Side-chain substitutions in a nanobody against a Cuscuta Bet v I/Major latex protein domain

A tryptophan on a β-strand is the most distinctive residue of this site, which also presents neighbouring aspartates, a glycine-rich loop and a leucine. The target is a Bet v I/Major latex protein domain-containing protein from the parasitic plant Cuscuta, and the binder is a nanobody. Nothing here has been assayed: all structures and effects on binding are model predictions.

Target sequence: MRSSSPMAAGQEEVPEWIGKATAKLQGPKPHQVWSVLVEDFCNIHRWLPAVDDCWQVAGVKGEVGAVRCVATGGGKKLCNETLISVDHGARCLSYRALENNVGIHRYVSTMKVLPAAEGGGGDDEAPGCRIEWSYEADPLDGMSRERFDGLIRNHLDGMVENLEKTFPLNS

Starting nanobody: QVQLVESGGALVQPGGSLRLSCAASGFTGGIRLTRWYRQAPGKEREWVAGMVRRKDITSYEDSVKGRFTISRDDARNTVYLQMNSLKPEDTAVYYCNVVDKPFYWGQGTQVTVSS

Predicted complex (target, then binder):
Amino acid sequence: MRSSSPMAAGQEEVPEWIGKATAKLQGPKPHQVWSVLVEDFCNIHRWLPAVDDCWQVAGVKGEVGAVRCVATGGGKKLCNETLISVDHGARCLSYRALENNVGIHRYVSTMKVLPAAEGGGGDDEAPGCRIEWSYEADPLDGMSRERFDGLIRNHLDGMVENLEKTFPLNS
Amino acid sequence: QVQLVESGGALVQPGGSLRLSCAASGFTGGIRLTRWYRQAPGKEREWVAGMVRRKDITSYEDSVKGRFTISRDDARNTVYLQMNSLKPEDTAVYYCNVVDKPFYWGQGTQVTVSS
Repeated sequence: MRSSSPMAAGQEEVPEWIGKATAKLQGPKPHQVWSVLVEDFCNIHRWLPAVDDCWQVAGVKGEVGAVRCVATGGGKKLCNETLISVDHGARCLSYRALENNVGIHRYVSTMKVLPAAEGGGGDDEAPGCRIEWSYEADPLDGMSRERFDGLIRNHLDGMVENLEKTFPLNS
Repeated sequence: QVQLVESGGALVQPGGSLRLSCAASGFTGGIRLTRWYRQAPGKEREWVAGMVRRKDITSYEDSVKGRFTISRDDARNTVYLQMNSLKPEDTAVYYCNVVDKPFYWGQGTQVTVSS
């Protein structure tokens, strides 16, 4: 062994790509956004305009082990993704890519619903929240890191637009 | 269990037409997504056409656009690929795929375009 890791007992591998996008929402309440992310995990095309279709292929809706297939590019590109964690208290879920033809080797994504601001965001009845969408991945075939970050941002922006339309501030 | 059977492949002269069929059985619910792929000898399988039933979206690889048309018959659980103005470079084994197993492939049907 060339050298021992002095403090890295828990550090096994660092993925080559790590990214994060955050967006603020003014109308939607935190629990409304969270319900969308969990209950429509296998129907995410309702919220992501660039997704042509999404359907459940395995598991139970809203539970770890649920598997969705996401179709883009007019049905050309498909990716199966499985829900690997759901924390209702933290409003945080993660999912992992499985079989796909989009060039993904390893990809884990996490979505969180956060209060609008630290000092003002404890009330589920108040409008406003933030979505944090992060990932870690090996480099995708035929894709630059910057282009991939752009795709994530574009997806999040489309989701925000649809959420604001569905849950407007002046209900 | 979903099964897919492609048929309709034949030898045809350049400029000719063929209609391929993809019969699905063991399939529950309507056909949601249909894709046609093809593989020429020594080449990788490539996407040809797709149809997403939701929003009535169809899409085609550039080299077949305007010549190929994808369609479906929900009553027969059958999907079609109408191929017009065929060229020698369209020579390949053609495969279909439908919704339930998006990475599952049958044996395909051979299309040969030759004078």

Residues are numbered sequentially along each chain, not by an antibody scheme. Each step makes substitutions in the best nanobody so far, called the template, and is compared with it.

Step 1 changes leucine 33 to methionine, valine 52 to isoleucine, serine 59 to glycine and phenylalanine 103 to tryptophan. Leu33 in CDR1 rests against target Trp55, Gly75 and Leu78. In CDR2, Val52 meets target Asp52 and Asp53, and Ser59 hydrogen-bonds to the target's Gly74 backbone. Phe103 in CDR3 contacts target Leu78, Glu99 and Asn100. The variant ranks far worse. It has no reliable pose, and no single substitution can be blamed.

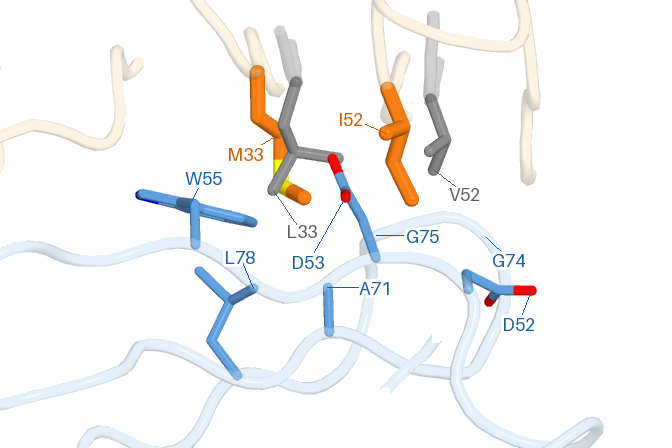
Valine 52 to isoleucine and leucine 33 to methionine near target Asp52, Asp53, Trp55 and Leu78, with old side chains gray, new ones orange and target residues blue. These views use one predicted model apiece and draw its polar contacts as dashes; only those that persist from model to model count as bonds in the text.

Step 2 changes arginine 32 to lysine and leucine 33 to serine, both in CDR1. Arg32 forms a salt bridge with target Asp53, hydrogen-bonds to the Cys54 backbone and lies against Trp55, which binder Leu33 also touches. The calculation strongly disfavors the pair and cannot place the nanobody with confidence. Lysine's reduced hydrogen-bonding capacity and serine's lack of hydrophobic bulk could each contribute.

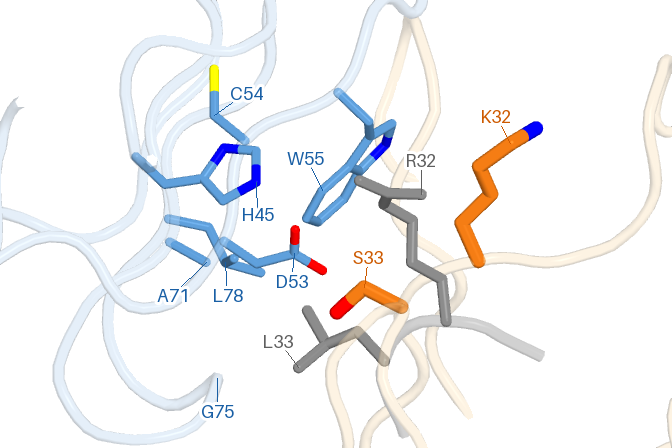
Leucine 33 to serine and arginine 32 to lysine, with target Asp53, Cys54, Trp55 and Leu78.

Step 3 changes only arginine 32 to methionine, at the position facing target Asp53, Cys54 and Trp55. This is expected to reduce affinity greatly, and no dependable pose emerges. Methionine keeps a long, flexible chain but offers neither charge nor a side-chain hydrogen-bond donor, suggesting that packing alone is insufficient here.

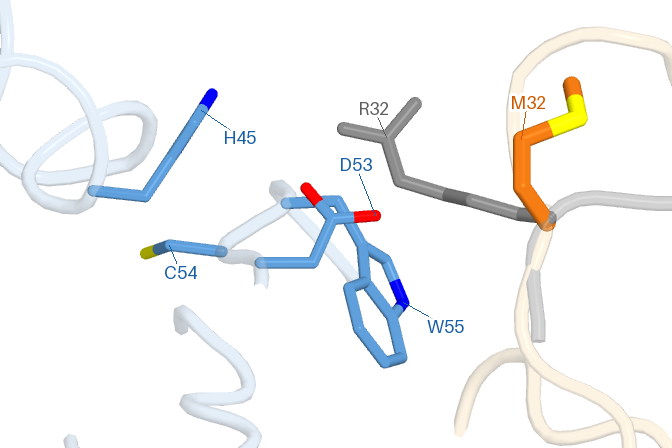
Arginine 32 to methionine, laid onto the template's pose, with target Asp53, Cys54 and Trp55.

Step 4 combines arginine 32 to lysine with serine 59 to alanine. Both original side chains hydrogen-bond to the target backbone, at Cys54 and Gly74 respectively. The modelled interaction gets much weaker, leaving the placement uncertain. Arginine's flat guanidinium group may matter beyond its charge, although lysine is not tested alone and the lost serine hydroxyl could also count.

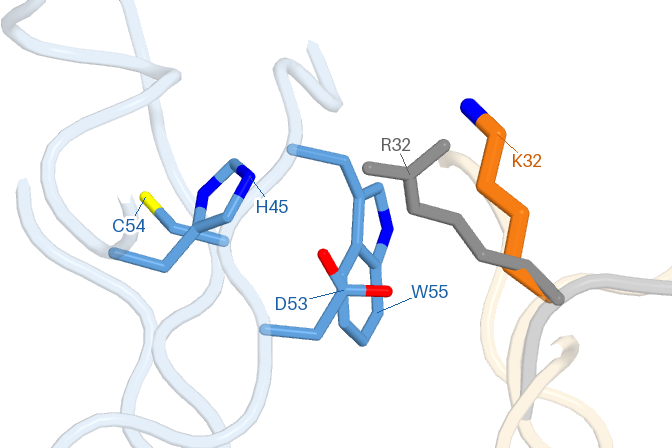
Arginine 32 to lysine, laid onto the template's pose, with target Asp53, Cys54 and Trp55.

Step 5 changes arginine 35 to asparagine in CDR1, where the arginine leans on target Leu78. The design ranks far worse, with no trustworthy pose to inspect. Asparagine is shorter and uncharged, so it plausibly fails to reach the surface that arginine covers.

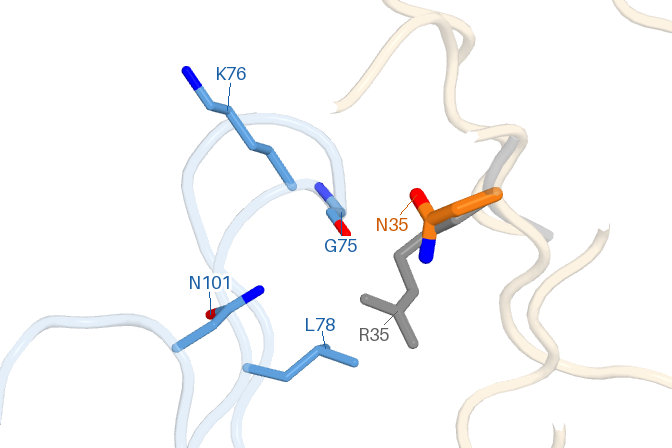
Arginine 35 to asparagine, laid onto the template's pose, with target Gly75, Lys76 and Leu78.

Step 6 changes arginine 32 to histidine, leucine 33 to tyrosine, arginine 54 to tyrosine and phenylalanine 103 to lysine. Arg54 in CDR2 touches target His45, hydrogen-bonds to the Asp52 backbone and, like binder Arg32, pairs with target Asp53. The leucine and phenylalanine share target Leu78. The set is heavily disfavored by the calculation, and its binding mode is unresolved. Removing the salt bridges to the aspartate is one likely cause among several.

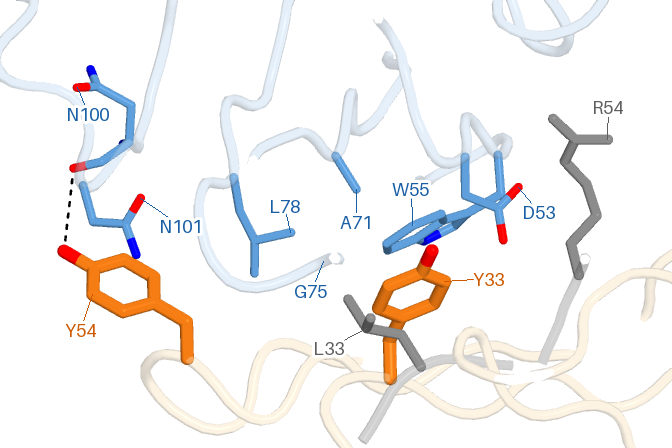
Leucine 33 to tyrosine and arginine 54 to tyrosine, with target Asp53, Trp55 and Leu78.

Step 7 changes arginine 32 to glutamine and phenylalanine 103 to histidine, replacing partners of target Asp53 and Leu78 respectively. Affinity is expected to fall sharply, and again the model finds no convincing pose. Glutamine can donate hydrogen bonds but cannot form a salt bridge. The result fits a need for arginine at position 32, though the histidine's share is unknown.

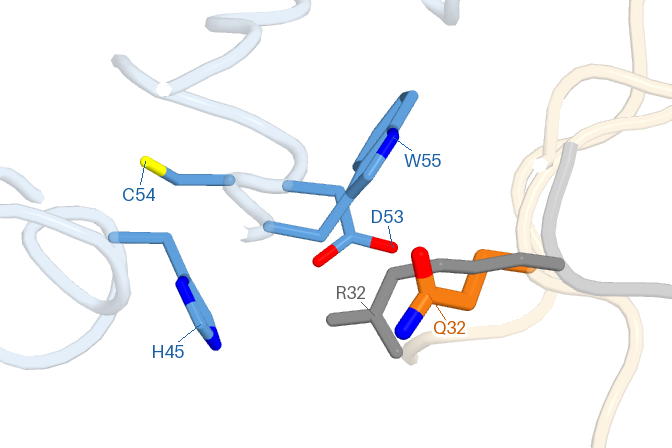
Arginine 32 to glutamine, with target His45, Asp53, Cys54 and Trp55.

Step 8, still made from the starting design, changes lysine 55 to isoleucine and isoleucine 57 to lysine in CDR2. Lys55 has no persistent target contact, while Ile57 sits against target Asp52. The variant ranks far better and becomes the template. Lys57 forms a salt bridge with target Asp52 and contacts Gly74, whereas binder Ile55 only grazes the aspartate. Elsewhere, binder Phe103 loses its contact with target Glu99. Giving a carboxylate a positive partner in place of a hydrocarbon is the likeliest explanation, but the substitutions are not tested separately.

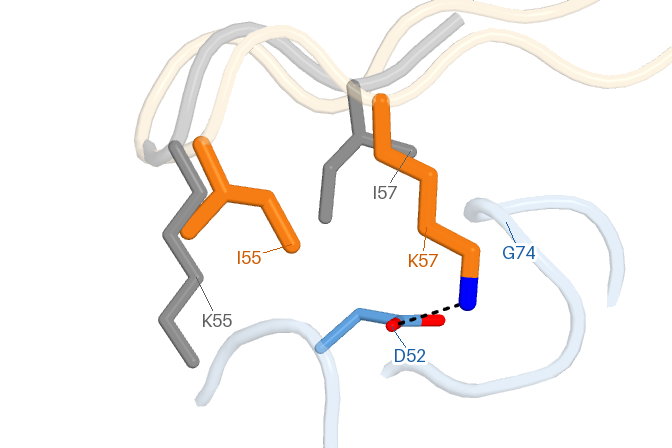
Isoleucine 57 to lysine and lysine 55 to isoleucine, with target Asp52 and Gly74.

Step 9 changes leucine 33 to valine, arginine 54 to methionine, isoleucine 55 to phenylalanine and serine 59 to tyrosine. In the template, Leu33 covers target Trp55, Gly75 and Leu78, and Arg54 engages target His45, Asp52 and Asp53. Ile55 brushes target Asp52, and Ser59 now only skims target Gly73 and Gly74. The modelled interaction gets far weaker. The nanobody adopts a different pose, with Val33 on target Trp55 and Val57, Met54 and Phe55 on target Leu78, and Tyr59 hydrogen-bonded to target Asn80 and Glu99. These new contacts apparently do not make up for the original arrangement.

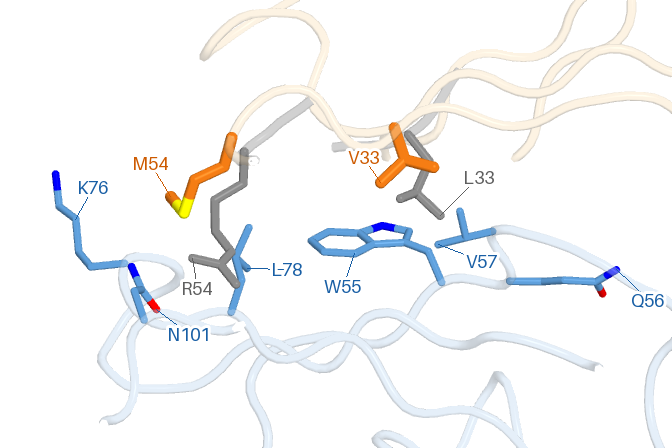
Arginine 54 to methionine and leucine 33 to valine, with the old binder laid onto the new pose beside target Trp55, Val57 and Leu78.

Step 10 changes phenylalanine 103 to leucine, where the ring rests on target Leu78. The ranking is essentially unchanged, and the template is kept. Leu103 makes only glancing contact with that target leucine, which suggests that the aromatic packing contributes little.

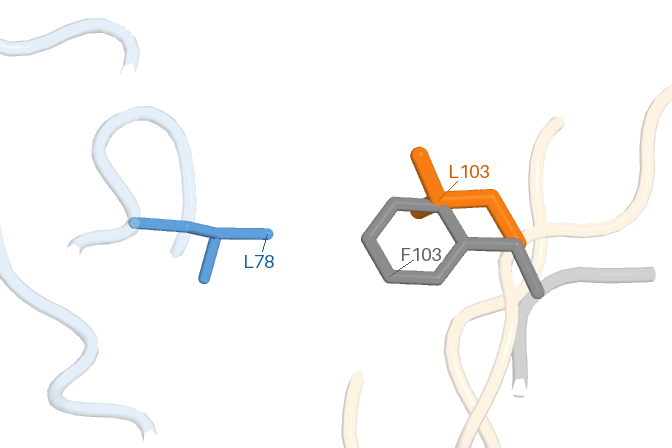
Phenylalanine 103 to leucine, with target Leu78.

Step 11 changes proline 102 to glutamate in CDR3. The proline touches target Cys69 and Leu78 in the starting design but has no lasting contact in the current template. The substitution is expected to enhance affinity and is carried forward. Glu102 has no steady partner either, so the contacts do not explain the gain.

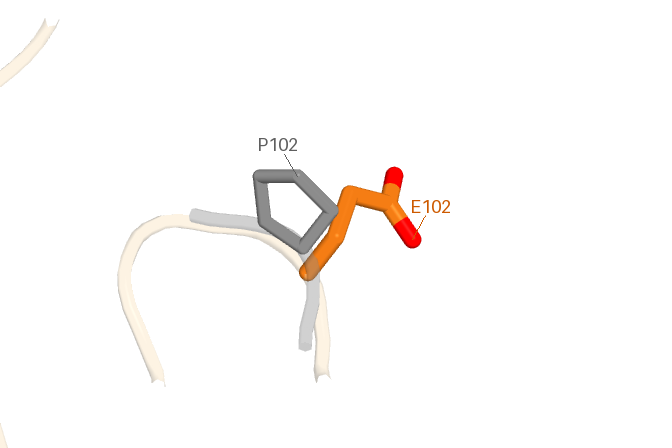
Proline 102 to glutamate, with no target residue close enough to be drawn.

Step 12 changes arginine 54 to lysine and isoleucine 55 to tyrosine. Arg54 contacts target His45, the Asp52 backbone and the Asp53 carboxylate, while binder Ile55 lies at the fringe of target Asp52. The calculation strongly disfavors the variant and gives no reliable pose. Lysine may be unable to reproduce arginine's hydrogen bonds, or the bulky tyrosine may disturb the loop.

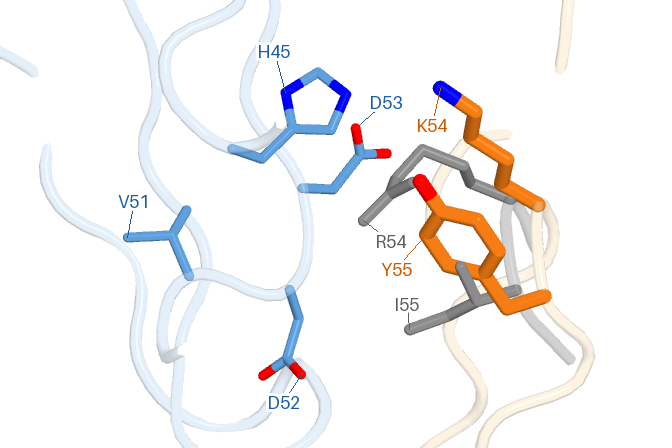
Arginine 54 to lysine and isoleucine 55 to tyrosine, with target His45, Asp52 and Asp53.

Step 13 changes arginine 53 to valine in CDR2, together with aspartate 100 to alanine, lysine 101 to isoleucine and phenylalanine 103 to glutamine in CDR3. Arg53 has no stable target contact, Asp100 makes a backbone hydrogen bond to target Trp55, Lys101 lies on target Val57, and Phe103 lies on target Leu78. The design ranks better and becomes the template.

Val53 also lacks a stable contact, Ala100 keeps the backbone bond, Ile101 stays against target Val57, and Gln103 scarcely reaches target Leu78. Binder Leu33 gains contact with target Ala71, and binder Val99 with target Leu78. A closer hydrophobic fit may underlie the improvement, but no individual substitution can be credited.

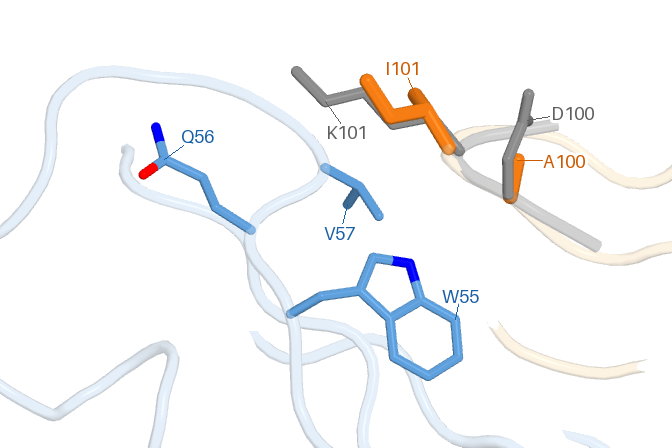
Lysine 101 to isoleucine and aspartate 100 to alanine, with target Trp55, Gln56 and Val57.

Step 14 changes glycine 29 to aspartate at a CDR1 position with no regular target contact. The modelled interaction stays about the same, and the substitution is not retained. Asp29 likewise finds no partner, consistent with a position outside the interface.

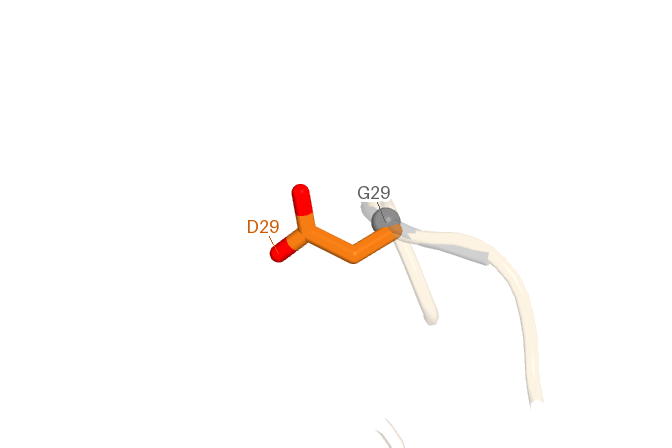
Glycine 29 to aspartate, with no target residue near enough to be shown.

Step 15 changes arginine 54 to leucine, replacing the side chain that contacts target His45, the Asp52 backbone and Asp53. This is expected to reduce affinity, so the template stands. Leu54 only brushes target His45 and Asp53, and the missing salt bridge and hydrogen bond probably account for the loss. The decline is milder than in the combined substitutions involving this position, though those use earlier templates.

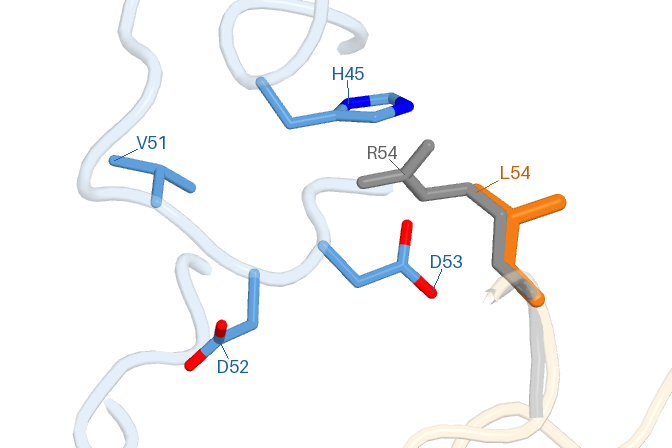
Arginine 54 to leucine, with target His45, Asp52 and Asp53.

Step 16 changes arginine 35 to lysine and returns isoleucine 101 to lysine. In this template, Arg35 hydrogen-bonds to the backbone of target Gly75, and Ile101 rests on target Val57. The variant ranks worse and is set aside. The lysines preserve those same contacts, which therefore do not explain the decline, and either substitution could be responsible.

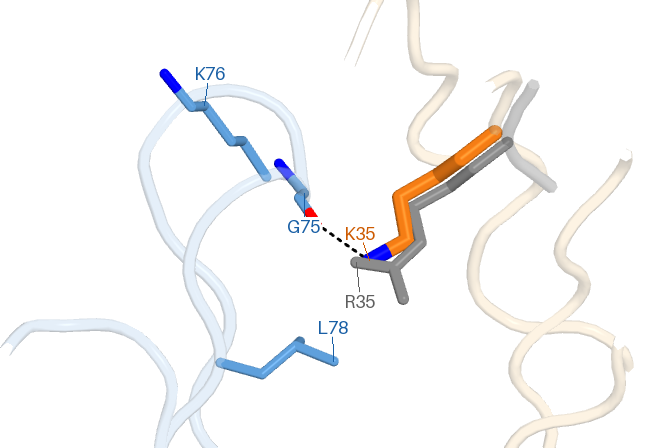
Arginine 35 to lysine, with target Gly75, Lys76 and Leu78.

The best design overall is that of step 13, which includes the substitutions of steps 8 and 11. It differs from the start by Val53, Ile55, Lys57, Ala100, Ile101, Glu102 and Gln103, ranks far better, and has a confidently predicted interface.

Final nanobody: QVQLVESGGALVQPGGSLRLSCAASGFTGGIRLTRWYRQAPGKEREWVAGMVVRIDKTSYEDSVKGRFTISRDDARNTVYLQMNSLKPEDTAVYYCNVVAIEQYWGQGTQVTVSS

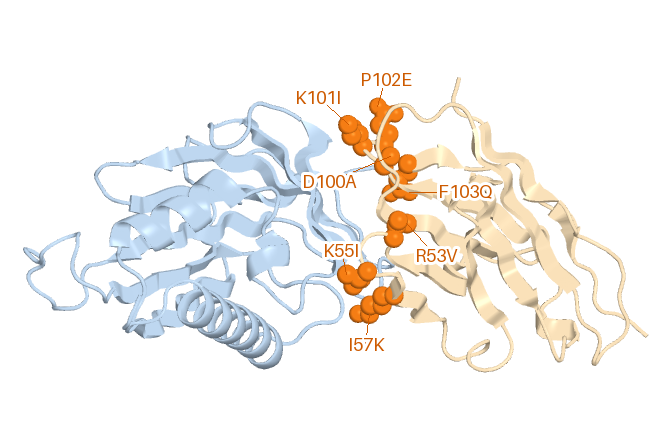
The whole final complex, with the target pale blue, the binder pale orange and side chains that differ from the start as orange spheres.

The predictions favor a binder that meets the target's aspartates with long, positive side chains: Arg32 and Arg54 for target Asp53, and Lys57 for target Asp52. Beside this charged cluster, they favor aliphatic packing, with Leu33 and Val99 on target Trp55 and Leu78, and Ile101 on target Val57. Backbone hydrogen bonds link binder Arg35 to target Gly75 and binder Ala100 to target Trp55. Binder Val52 covers target Asp52 and Gly74, and framework Trp47 lies against target Lys76.

Binder positions 29 and 103 appear tolerant, and glutamate is preferred to proline at 102 for reasons the contacts do not reveal. The calculations argue most directly against trading the arginines at 32, 35 and 54 for neutral residues. Lysine is not shown to be a safe replacement at any of them, and every variant that alters Leu33 ranks far worse, although both cautions rest on combined substitutions.